# A minibinder for a Rhynchospora dehydrogenase-like protein

The target is a (+)-neomenthol dehydrogenase-like protein from Rhynchospora, possibly just one domain of it. Its site combines a β-strand available for backbone pairing with the largely hydrophobic face of the N-terminal helix. All structures and binding effects here are model predictions and should not be taken for experimental results.

Target sequence: MMEAFLPLLQLSNAGRIVNVSSTRGQLQDLREKLRKELEDIDNLTVERIDQLTNSFPKHVRDNMVEKDGWPPRFDAYRASKVLMNAYTRIIAKRYPGVTINCVNPGYVRTDFNSNTGALTVSEGAEGPAMVALAQGGPTGQFYDQTRLSTF

Starting binder, 71 residues: SFQIMYFDNIKNEKLKKDLKKLLKKYPGVKPVEDKDGNIIALINHVFSTPEELKAEEEIYKAIEELIKKYQ

The predicted pose of the binder on its target:
């Protein structure tokens, strides 16, 4: 998905991506084995993330999410955010010329939807998404609203 | 889930026109335009139904072909 658009962004001078995530996707809620695996971005692969993504719906249906190391009754929303965060970290490392971050927008998520998804420099210089999009800022990071946080 | 892909102005006018035409066919990806009609961002929904996943594959292919045309 994101990878298909990267060549288009590279045709521009400074491509920036923000993935709208959530604190529900932070690693602190995972059991140690899976948490350590997802923290290890040097060895984590897109193939492994795809495998976890593809297996999760089946494991929820069969009450077997713990087979892949997820906590009991971990839901699909939280898993999707965890995997989006991990994917962001891998792709940001692979494409250092593009700034790619995750953001938890907090209470202003409806503002993104109300704006029909439009974010402009003139509209949102102070918003959480604009902080995560700041050119020259860090890449591969998670922002909890406007604050740099941890995965 | 949303992705916001922000980039500097696309200077190639034919690429810009072709990209706008392409995105009209795939409403899951919305362009953000400035006052002069330049595309400055794309907003992408995460697709989750089989129909949405097939549409996602089609737009990825179309984007790849468009980029090759202008490389």
């Amino acid at each position: 998905m994101m990878e298909a658009f990267l060549p288009l962004l590279q045709l521009s001078n400074a491509g920036r991506i923000v993935n709208v995530s959530s604190t529900r996707g932070q690693l602190q809620d995972l059991r140690e084995k899976l948490r350590k695996e997802l923290e290890d971005i040097d060895n984590l692969t897109v193939e492994r993330i795809d495998q976890l993504t593809n297996s999760f719906p089946k494991h929820v249906r069969d009450n077997m999410v713990e087979k892949d190391g997820w906590p009991p009754r971990f839901d699909a929303y939280r898993a999707s955010k965890v995997l989006m965060n991990a994917y962001t970290r891998i792709i940001a490392k692979r494409y250092p010329g593009v700034t790619i971050n995750c953001v938890n927008p907090g209470y202003v998520r409806t503002d993104f939807n109300s704006n029909t998804g439009a974010l402009t420099v003139s509209e949102g210089a102070e918003g959480p998404a604009m902080v995560a999009l700041a050119q020259g800022g860090p890449t591969g990071q998670f922002y909890d609203q406007t604050r740099l946080s941890t995965f | 889930s949303f992705q916001i892909m922000y980039f500097d102005n696309i200077k190639n006018e034919k690429l810009k026109k072709d990209l706008k035409k392409l995105l009209k066919k795939y409403p899951g990806v919305k362009p953000v335009e400035d006052k002069d009609g330049n595309i400055i961002a794309l907003i992408n929904h995460v697709f989750s139904t089989p129909e949405e996943l097939k549409a996602e594959e089609e737009i990825y292919k179309a984007i790849e072909e468009l980029i090759k045309k202008y490389q």

The binder's first strand initially pairs with target Arg16, Val18 and Val20, while Met5, Val29, Leu42, Tyr60 and Ile63 gather around target Phe5. Each candidate is made from the best design so far, the template, and compared with it. Residues belong to the binder unless marked as the target's.

## 1. Met5 to Tyr and Tyr6 to Phe

Put simply, Met5 to Tyr with Tyr6 to Phe is predicted to leave the binder sticking about as tightly as before. Tyr5 inherits methionine's contacts with target Phe5, Leu9 and Ile17. Phe6 keeps the backbone hydrogen bond to target Arg16 and also reaches target Met130 and Leu133, without evident benefit. The template stays.

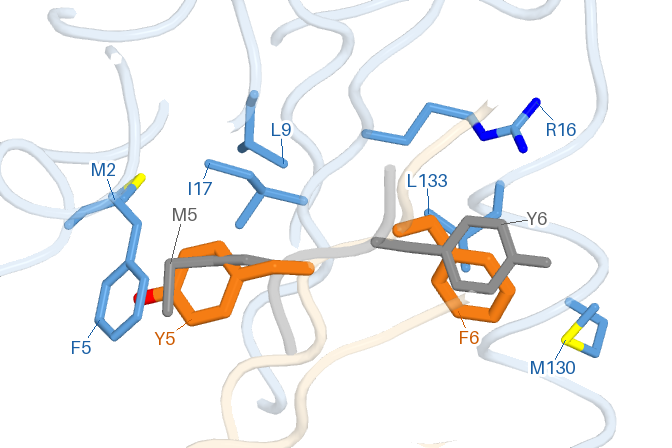
Met5 to Tyr and Tyr6 to Phe, with old side chains gray, new ones orange, and target residues including Phe5, Leu9 and Arg16 blue. In every panel, a dashed line is a polar contact in that particular model; the text follows the consensus of the predictions, so the two can differ.

## 2. Glu56 to Asp

The Glu56 to Asp variant looks neither better nor worse than the template in the prediction. Glu56, in the second helix, only grazes target Met1, and the shorter aspartate finds no lasting partner as the pose shifts. There seems little to lose here in this arrangement, and Glu56 remains.

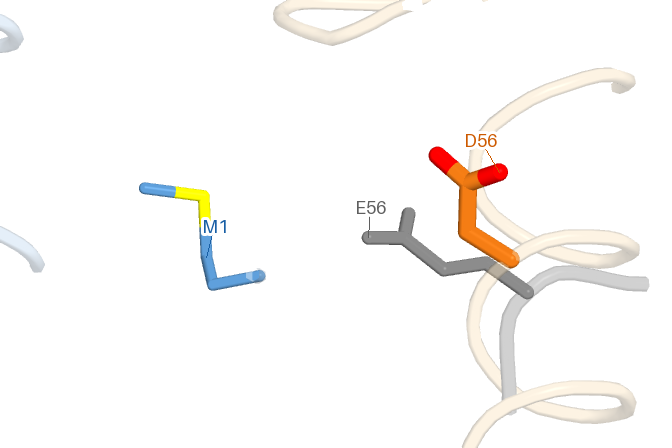
Glu56 to Asp beside target Met1.

## 3. Met5 to Arg and Phe7 to Met

Met5 to Arg with Phe7 to Met seems to diminish predicted affinity. Both original side chains lie against target Leu9, and the variant cannot be placed with confidence. A charge in this greasy patch is a plausible cause, but the replacements are not separated here. Neither is kept.

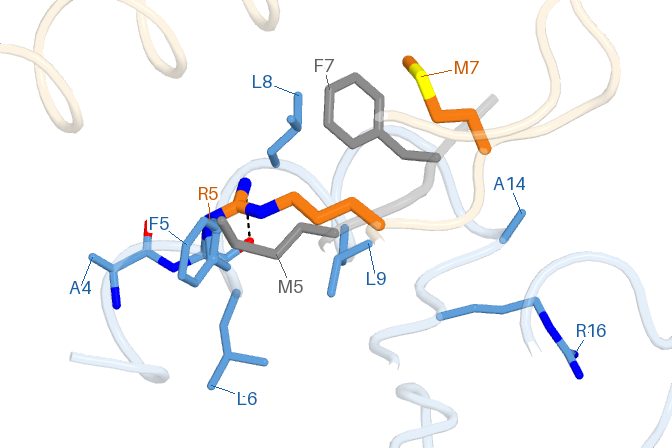
Met5 to Arg and Phe7 to Met near target Phe5, Leu8 and Leu9.

## 4. Leu42 to Trp

For Leu42 to Trp, the computed verdict is a probable wash. Leucine, on the third strand, touches target Phe5, whereas tryptophan has no stable contact. The binder shifts: Tyr60 leaves target Phe5, while Leu15 finds target Leu8 and Leu11. Gains and losses may cancel, and the template is unchanged.

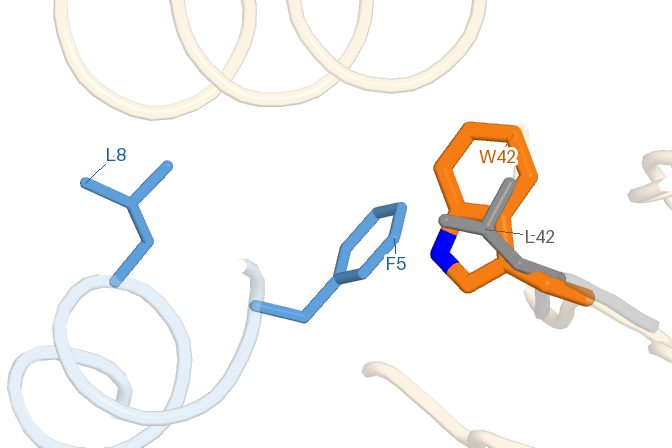
Leu42 to Trp with target Phe5 and Leu8.

## 5. Tyr26 to Met and Leu53 to Asn

Tyr26 to Met and Leu53 to Asn are evaluated together, and the prediction is strongly favorable. Neither original residue holds a steady contact. Now the pose shifts, and Met26 reaches from its loop to target Met1, Ala4 and Phe5. Leu15 gains target Leu8 and Ser12, while Tyr60 leaves target Phe5.

A flexible, nonpolar methionine suits that helix face, but Asn53, though it has no regular partner, could influence how the binder sits. The credit belongs to the pair, and both enter the template.

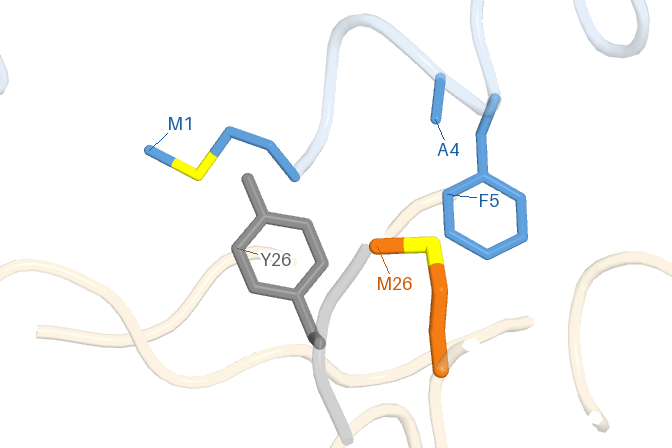
Tyr26 to Met at target Met1, Ala4 and Phe5, with the old binder superposed on the new pose.

## 6. Met5 to Arg

Against the template, the Met5 to Arg variant loses heavily on predicted affinity. Methionine nestles among target Phe5, Leu9 and Ile17, and with arginine there is again no reliable pose. This time the replacement stands alone. Since tyrosine was tolerated, the likely problem is burying a charge. Met5 stays.

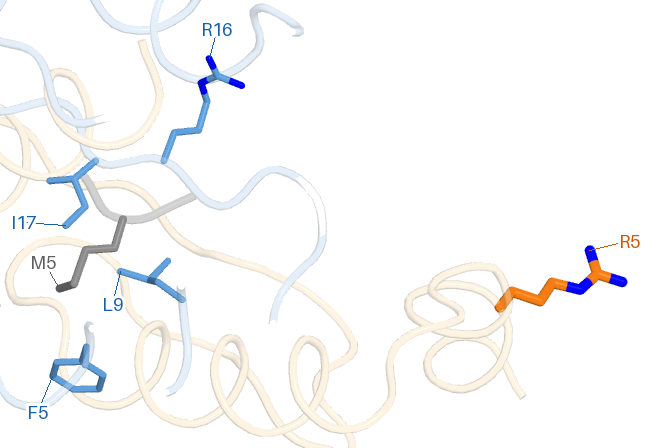
Met5 to Arg among target Phe5, Leu9 and Ile17, with the variant superposed on the earlier pose.

## 7. Phe2 to Ile

Put simply, Phe2 to Ile is expected to make the binder stick more tightly. Both residues hydrogen-bond to the backbone of target Val20 and rest against it. Nearby, Ile4 gains target Val18 and Pro128, although the second helix gives up some contacts. β-branched side chains favor strands, so isoleucine may seat the pairing better. Ile2 joins the template.

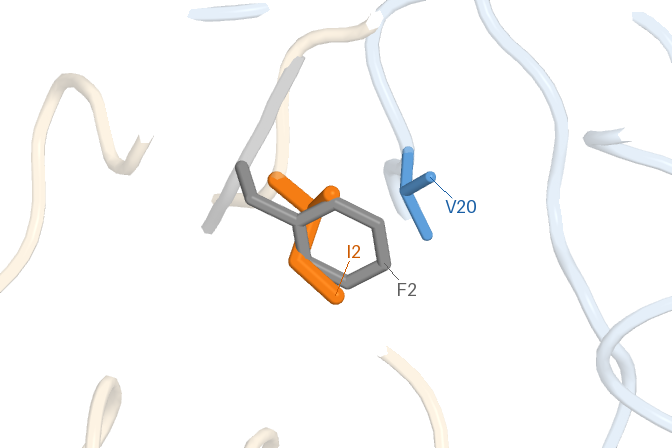
Phe2 to Ile against target Val20.

## 8. Glu56 to Trp

The Glu56 to Trp variant looks like a far worse binder than the template in the model. In the current pose, unlike the starting one, Glu56 forms a salt bridge with target Lys81. Tryptophan instead meets target Phe5 in a shifted complex, where Ser1 also loses target Lys81 and Ile4 loses target Val18 and Pro128. The aromatic contact apparently cannot repay these losses, so it is dropped.

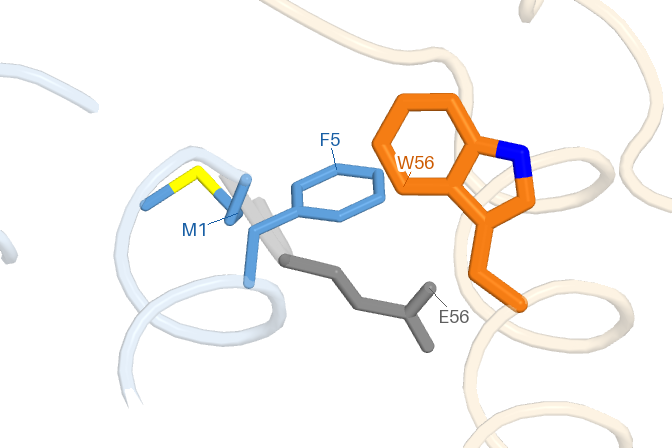
Glu56 to Trp with target Met1 and Phe5, the old binder superposed on the new pose.

## 9. Ile59 to Thr

Ile59 to Thr seems to leave predicted affinity intact. Isoleucine, in the second helix, contacts target Pro105, Gly124 and Ala125. The smaller, more polar threonine only brushes target Val108, Thr110 and Val121, while Glu58 gains target Asp111. Position 59 appears forgiving, and the template keeps isoleucine.

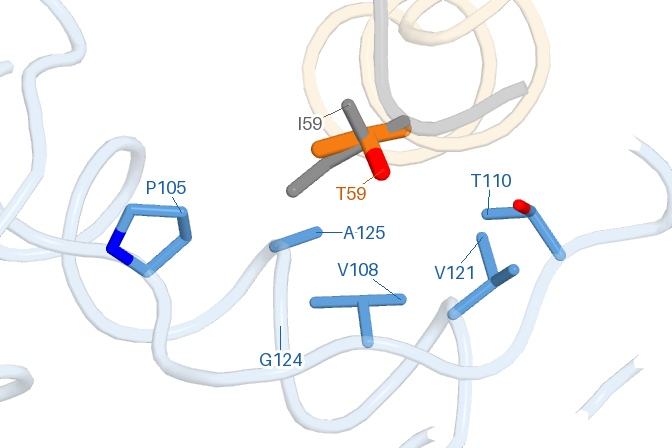
Ile59 to Thr near target Pro105, Val108, Val121 and Ala125.

## 10. Leu19 to Arg

For Leu19 to Arg, the computed verdict is a probable improvement. Leucine, in the first helix, touches target Phe5 and Leu8, and arginine keeps only the latter. Its aliphatic stem could cover that leucine while the charge stays in water, but no salt bridge appears and the local contacts do not explain the gain. Farther away, Phe47 gains target Leu83 and Tyr70 gains target Leu133, as a few other contacts lapse. Arg19 is carried forward.

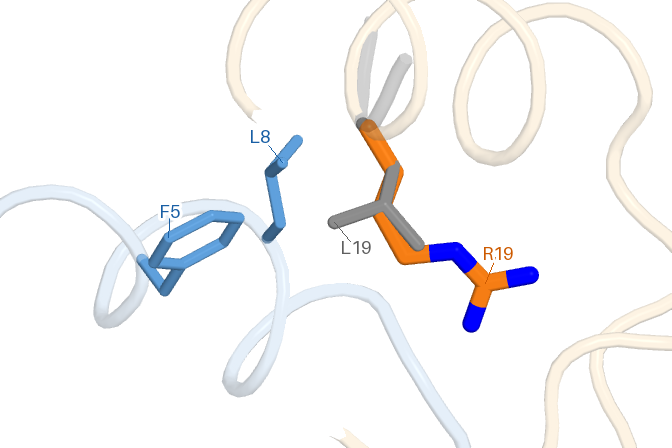
Leu19 to Arg beside target Phe5 and Leu8.

## 11. Glu56 to Ile

Glu56 to Ile is assessed, and the predicted effect is unfavorable. The salt bridge to target Lys81 disappears with nothing in its place, and Phe47 loses target Ile49 and Leu83. As with tryptophan, removing the acid seems costly once that bridge exists; the neutral aspartate result came before it formed. Glu56 stays.

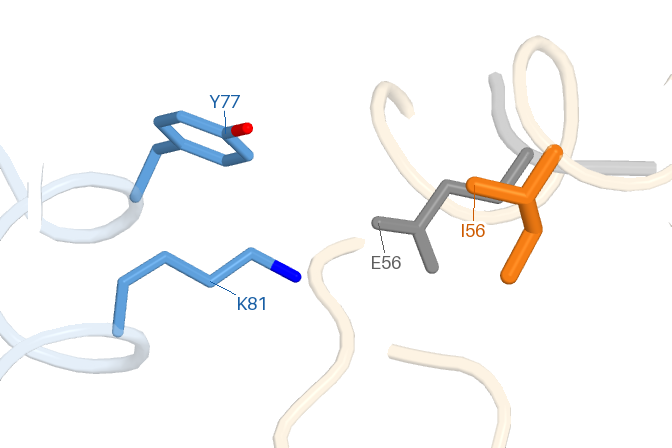
Glu56 to Ile near target Tyr77 and Lys81.

## 12. Leu22 to Tyr

Against the template, the Leu22 to Tyr variant loses badly on computed affinity. Tyrosine retains leucine's contacts with target Ala4 and Phe5 and adds target Leu8, but Leu23 comes off target Phe5 and Ile4 off target Ala132. The ring may be too bulky for the space between the binder's first helix and the target's. Leu22 remains.

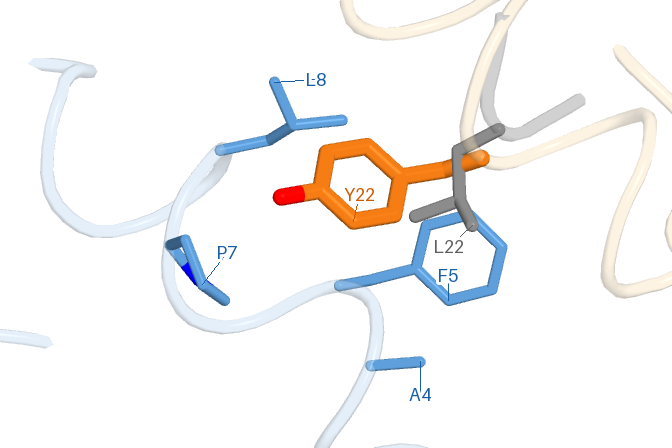
Leu22 to Tyr against target Ala4, Phe5 and Leu8.

## 13. Tyr6 to Phe and Glu52 to Leu

Put simply, Tyr6 to Phe with Glu52 to Leu should leave the binder sticking much as before, according to the model. Phe6 preserves the backbone bond to target Arg16 and the contact with target Leu133. Leu52 leans on target Tyr77 as glutamate did. Neither the hydroxyl nor this acid appears essential, and the template stands.

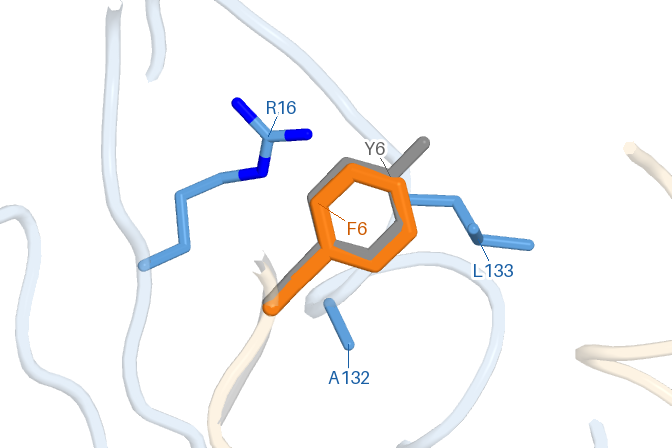
Tyr6 to Phe with target Arg16, Ala132 and Leu133.

## 14. Tyr70 to His

The Tyr70 to His variant is predicted to be neither a better nor a worse binder than the template. Either ring, at the end of the second helix, rests on target Leu133, so the smaller one apparently suffices. Tyr70 is retained.

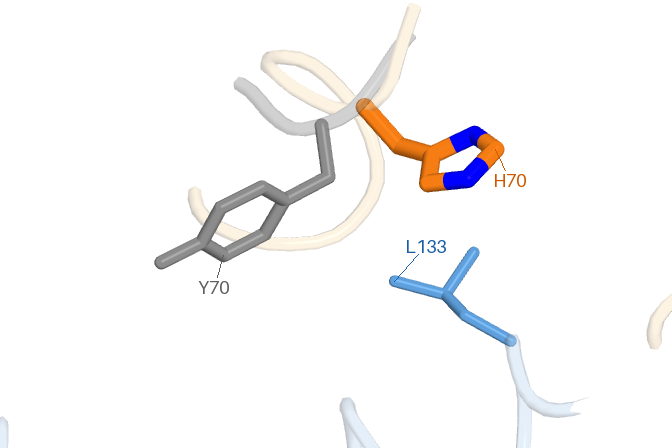
Tyr70 to His beside target Leu133.

## 15. Ile4 to Met and Phe7 to Trp

Ile4 to Met with Phe7 to Trp seems to diminish modelled affinity sharply. Ile4 pairs with target Val18, and Phe7 covers target Leu8 and Leu9. In the variant, Met4 merely skims target Thr53 and Asn54, and Trp7 has no steady partner. The binder has moved, with Leu42 on the third strand now bonding to the backbone of target Arg16 and Val18. Either replacement could have upset the original pairing, and both are discarded.

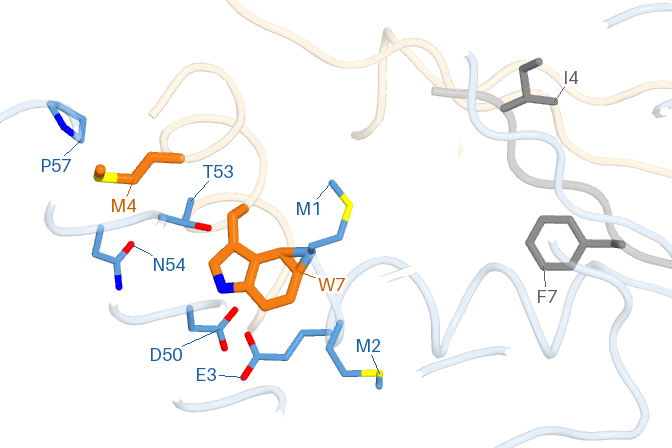
Ile4 to Met and Phe7 to Trp with target residues including Met1, Thr53 and Asn54, the old binder superposed on the new pose.

## 16. Asp18 to Trp and Leu66 to Glu

For Asp18 to Trp with Leu66 to Glu, the computed verdict is a probable impairment. Asp18 hardly reaches target Leu8, whereas tryptophan lies against target Pro7 and Leu8. Glu66 keeps leucine's contacts with target Ala125, Glu126 and Ala129, but brings its negative charge close to that glutamate. Repulsion is a reasonable suspect, though Trp18 may contribute. Neither is adopted.

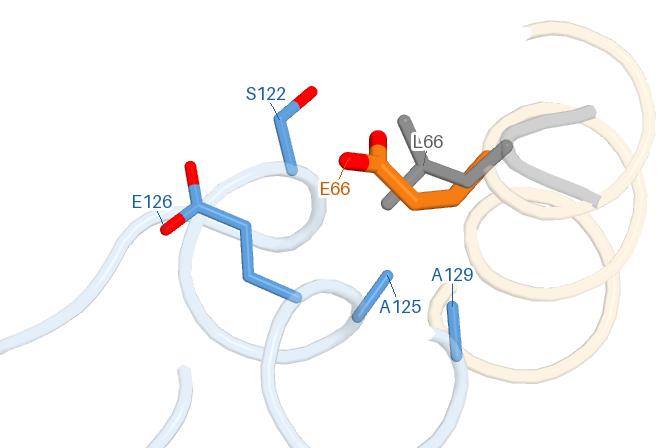
Leu66 to Glu facing target Ala125, Glu126 and Ala129.

## 17. Ser1 to Glu and Phe47 to Tyr

Ser1 to Glu and Phe47 to Tyr are evaluated together, and the prediction is strongly unfavorable. Glu1 still touches target Met84 but loses serine's hydrogen bond to target Lys81. Phe47 occupies a hydrophobic patch of target Met2, Ile49, Leu83, Met84 and Tyr87, none of which Tyr47 holds steadily. A hydroxyl may be unwelcome there, although either loss could matter. The template stays.

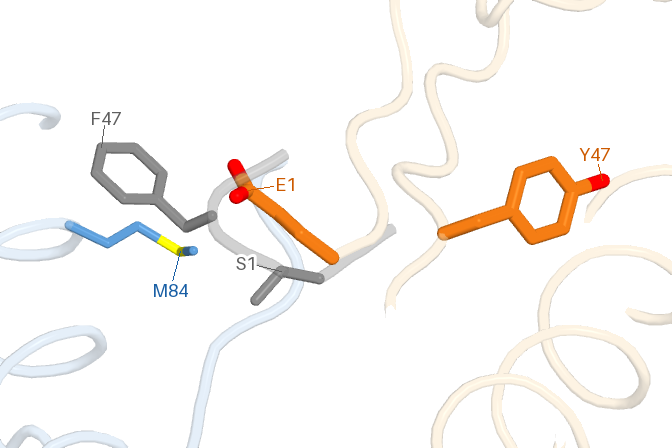
Ser1 to Glu and Phe47 to Tyr with target Met84, the old binder superposed on the new pose.

## 18. Met5 to Trp

Against the template, the Met5 to Trp variant loses on predicted affinity. Tryptophan keeps target Phe5 and Leu9 and adds target Met2, Leu6 and Ile17, yet Ile4, Val29 and Phe47 each surrender contacts. A pocket that accepted tyrosine in an earlier template may be overfilled by the larger indole. Met5 is kept.

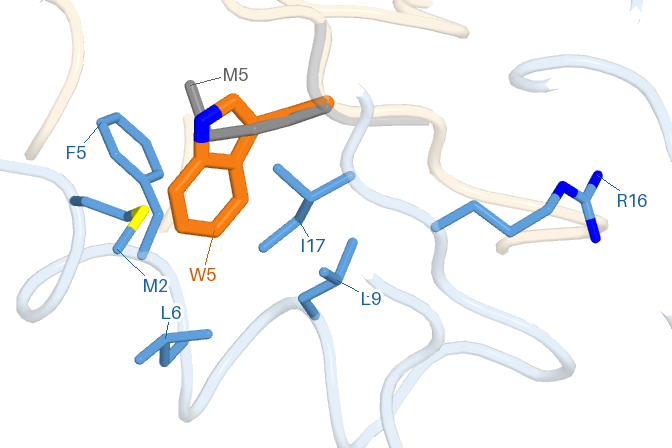
Met5 to Trp among target Met2, Phe5, Leu6, Leu9 and Ile17.

## 19. Leu66 to Met

Put simply, Leu66 to Met is predicted to leave the binder sticking about as tightly. Methionine covers the same target Ala125, Glu126 and Ala129 without adding a charge. A similar hydrophobic side chain appears to serve equally well, and Leu66 stays.

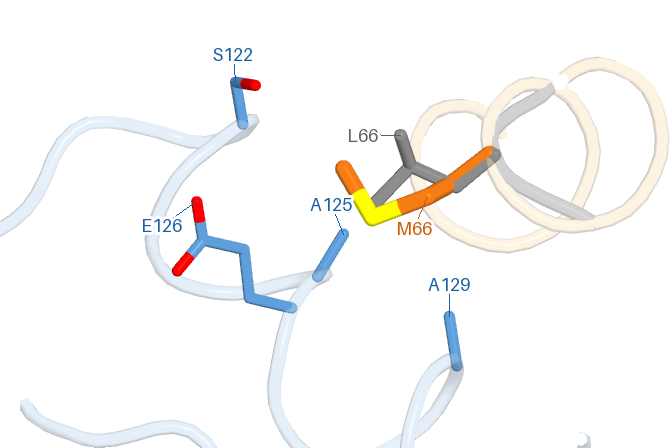
Leu66 to Met facing target Ala125, Glu126 and Ala129.

## What this target wants from a binder

The best design is candidate 10, carrying Phe2 to Ile, Leu19 to Arg, Tyr26 to Met and Leu53 to Asn. It is predicted to bind far better than the start, with a confidently modelled interface.

Final binder: SIQIMYFDNIKNEKLKKDRKKLLKKMPGVKPVEDKDGNIIALINHVFSTPEENKAEEEIYKAIEELIKKYQ

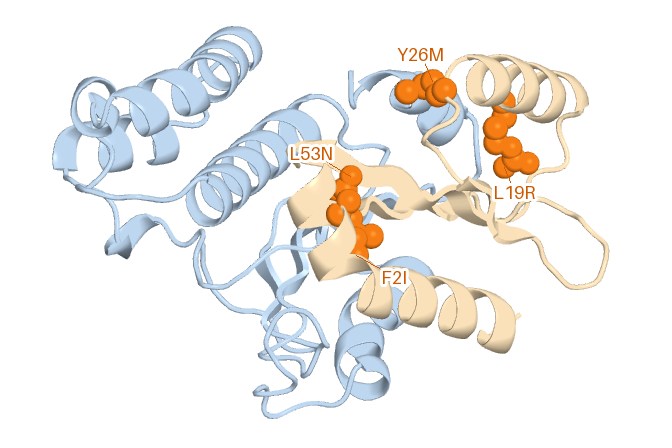
The final complex, with the target pale blue, the binder pale orange, and side chains that differ from the start as orange spheres.

The predictions favor a first strand paired with target Arg16, Val18 and Val20 through Tyr6, Ile4 and Ile2, with isoleucine preferred over phenylalanine at position 2. Against the target's N-terminal helix, they favor moderately sized hydrophobic side chains at 5, 22 and 26, alongside Phe7 and with Arg19 beside target Leu8. The support for Met26 is shared with Asn53.

Glu56 is favored opposite target Lys81. Ser1 on that lysine and Phe47 in its hydrophobic patch look worth preserving, though they were only changed together. Leucine or methionine suits position 66, and positions 6, 52, 59 and 70 appear to allow some latitude.

The predictions argue against arginine or tryptophan at 5, tyrosine at 22, hydrophobic replacements for Glu56 and, more tentatively, an acid facing target Glu126. Throughout, a larger side chain's extra contacts seem to count for little when its neighbors lose theirs.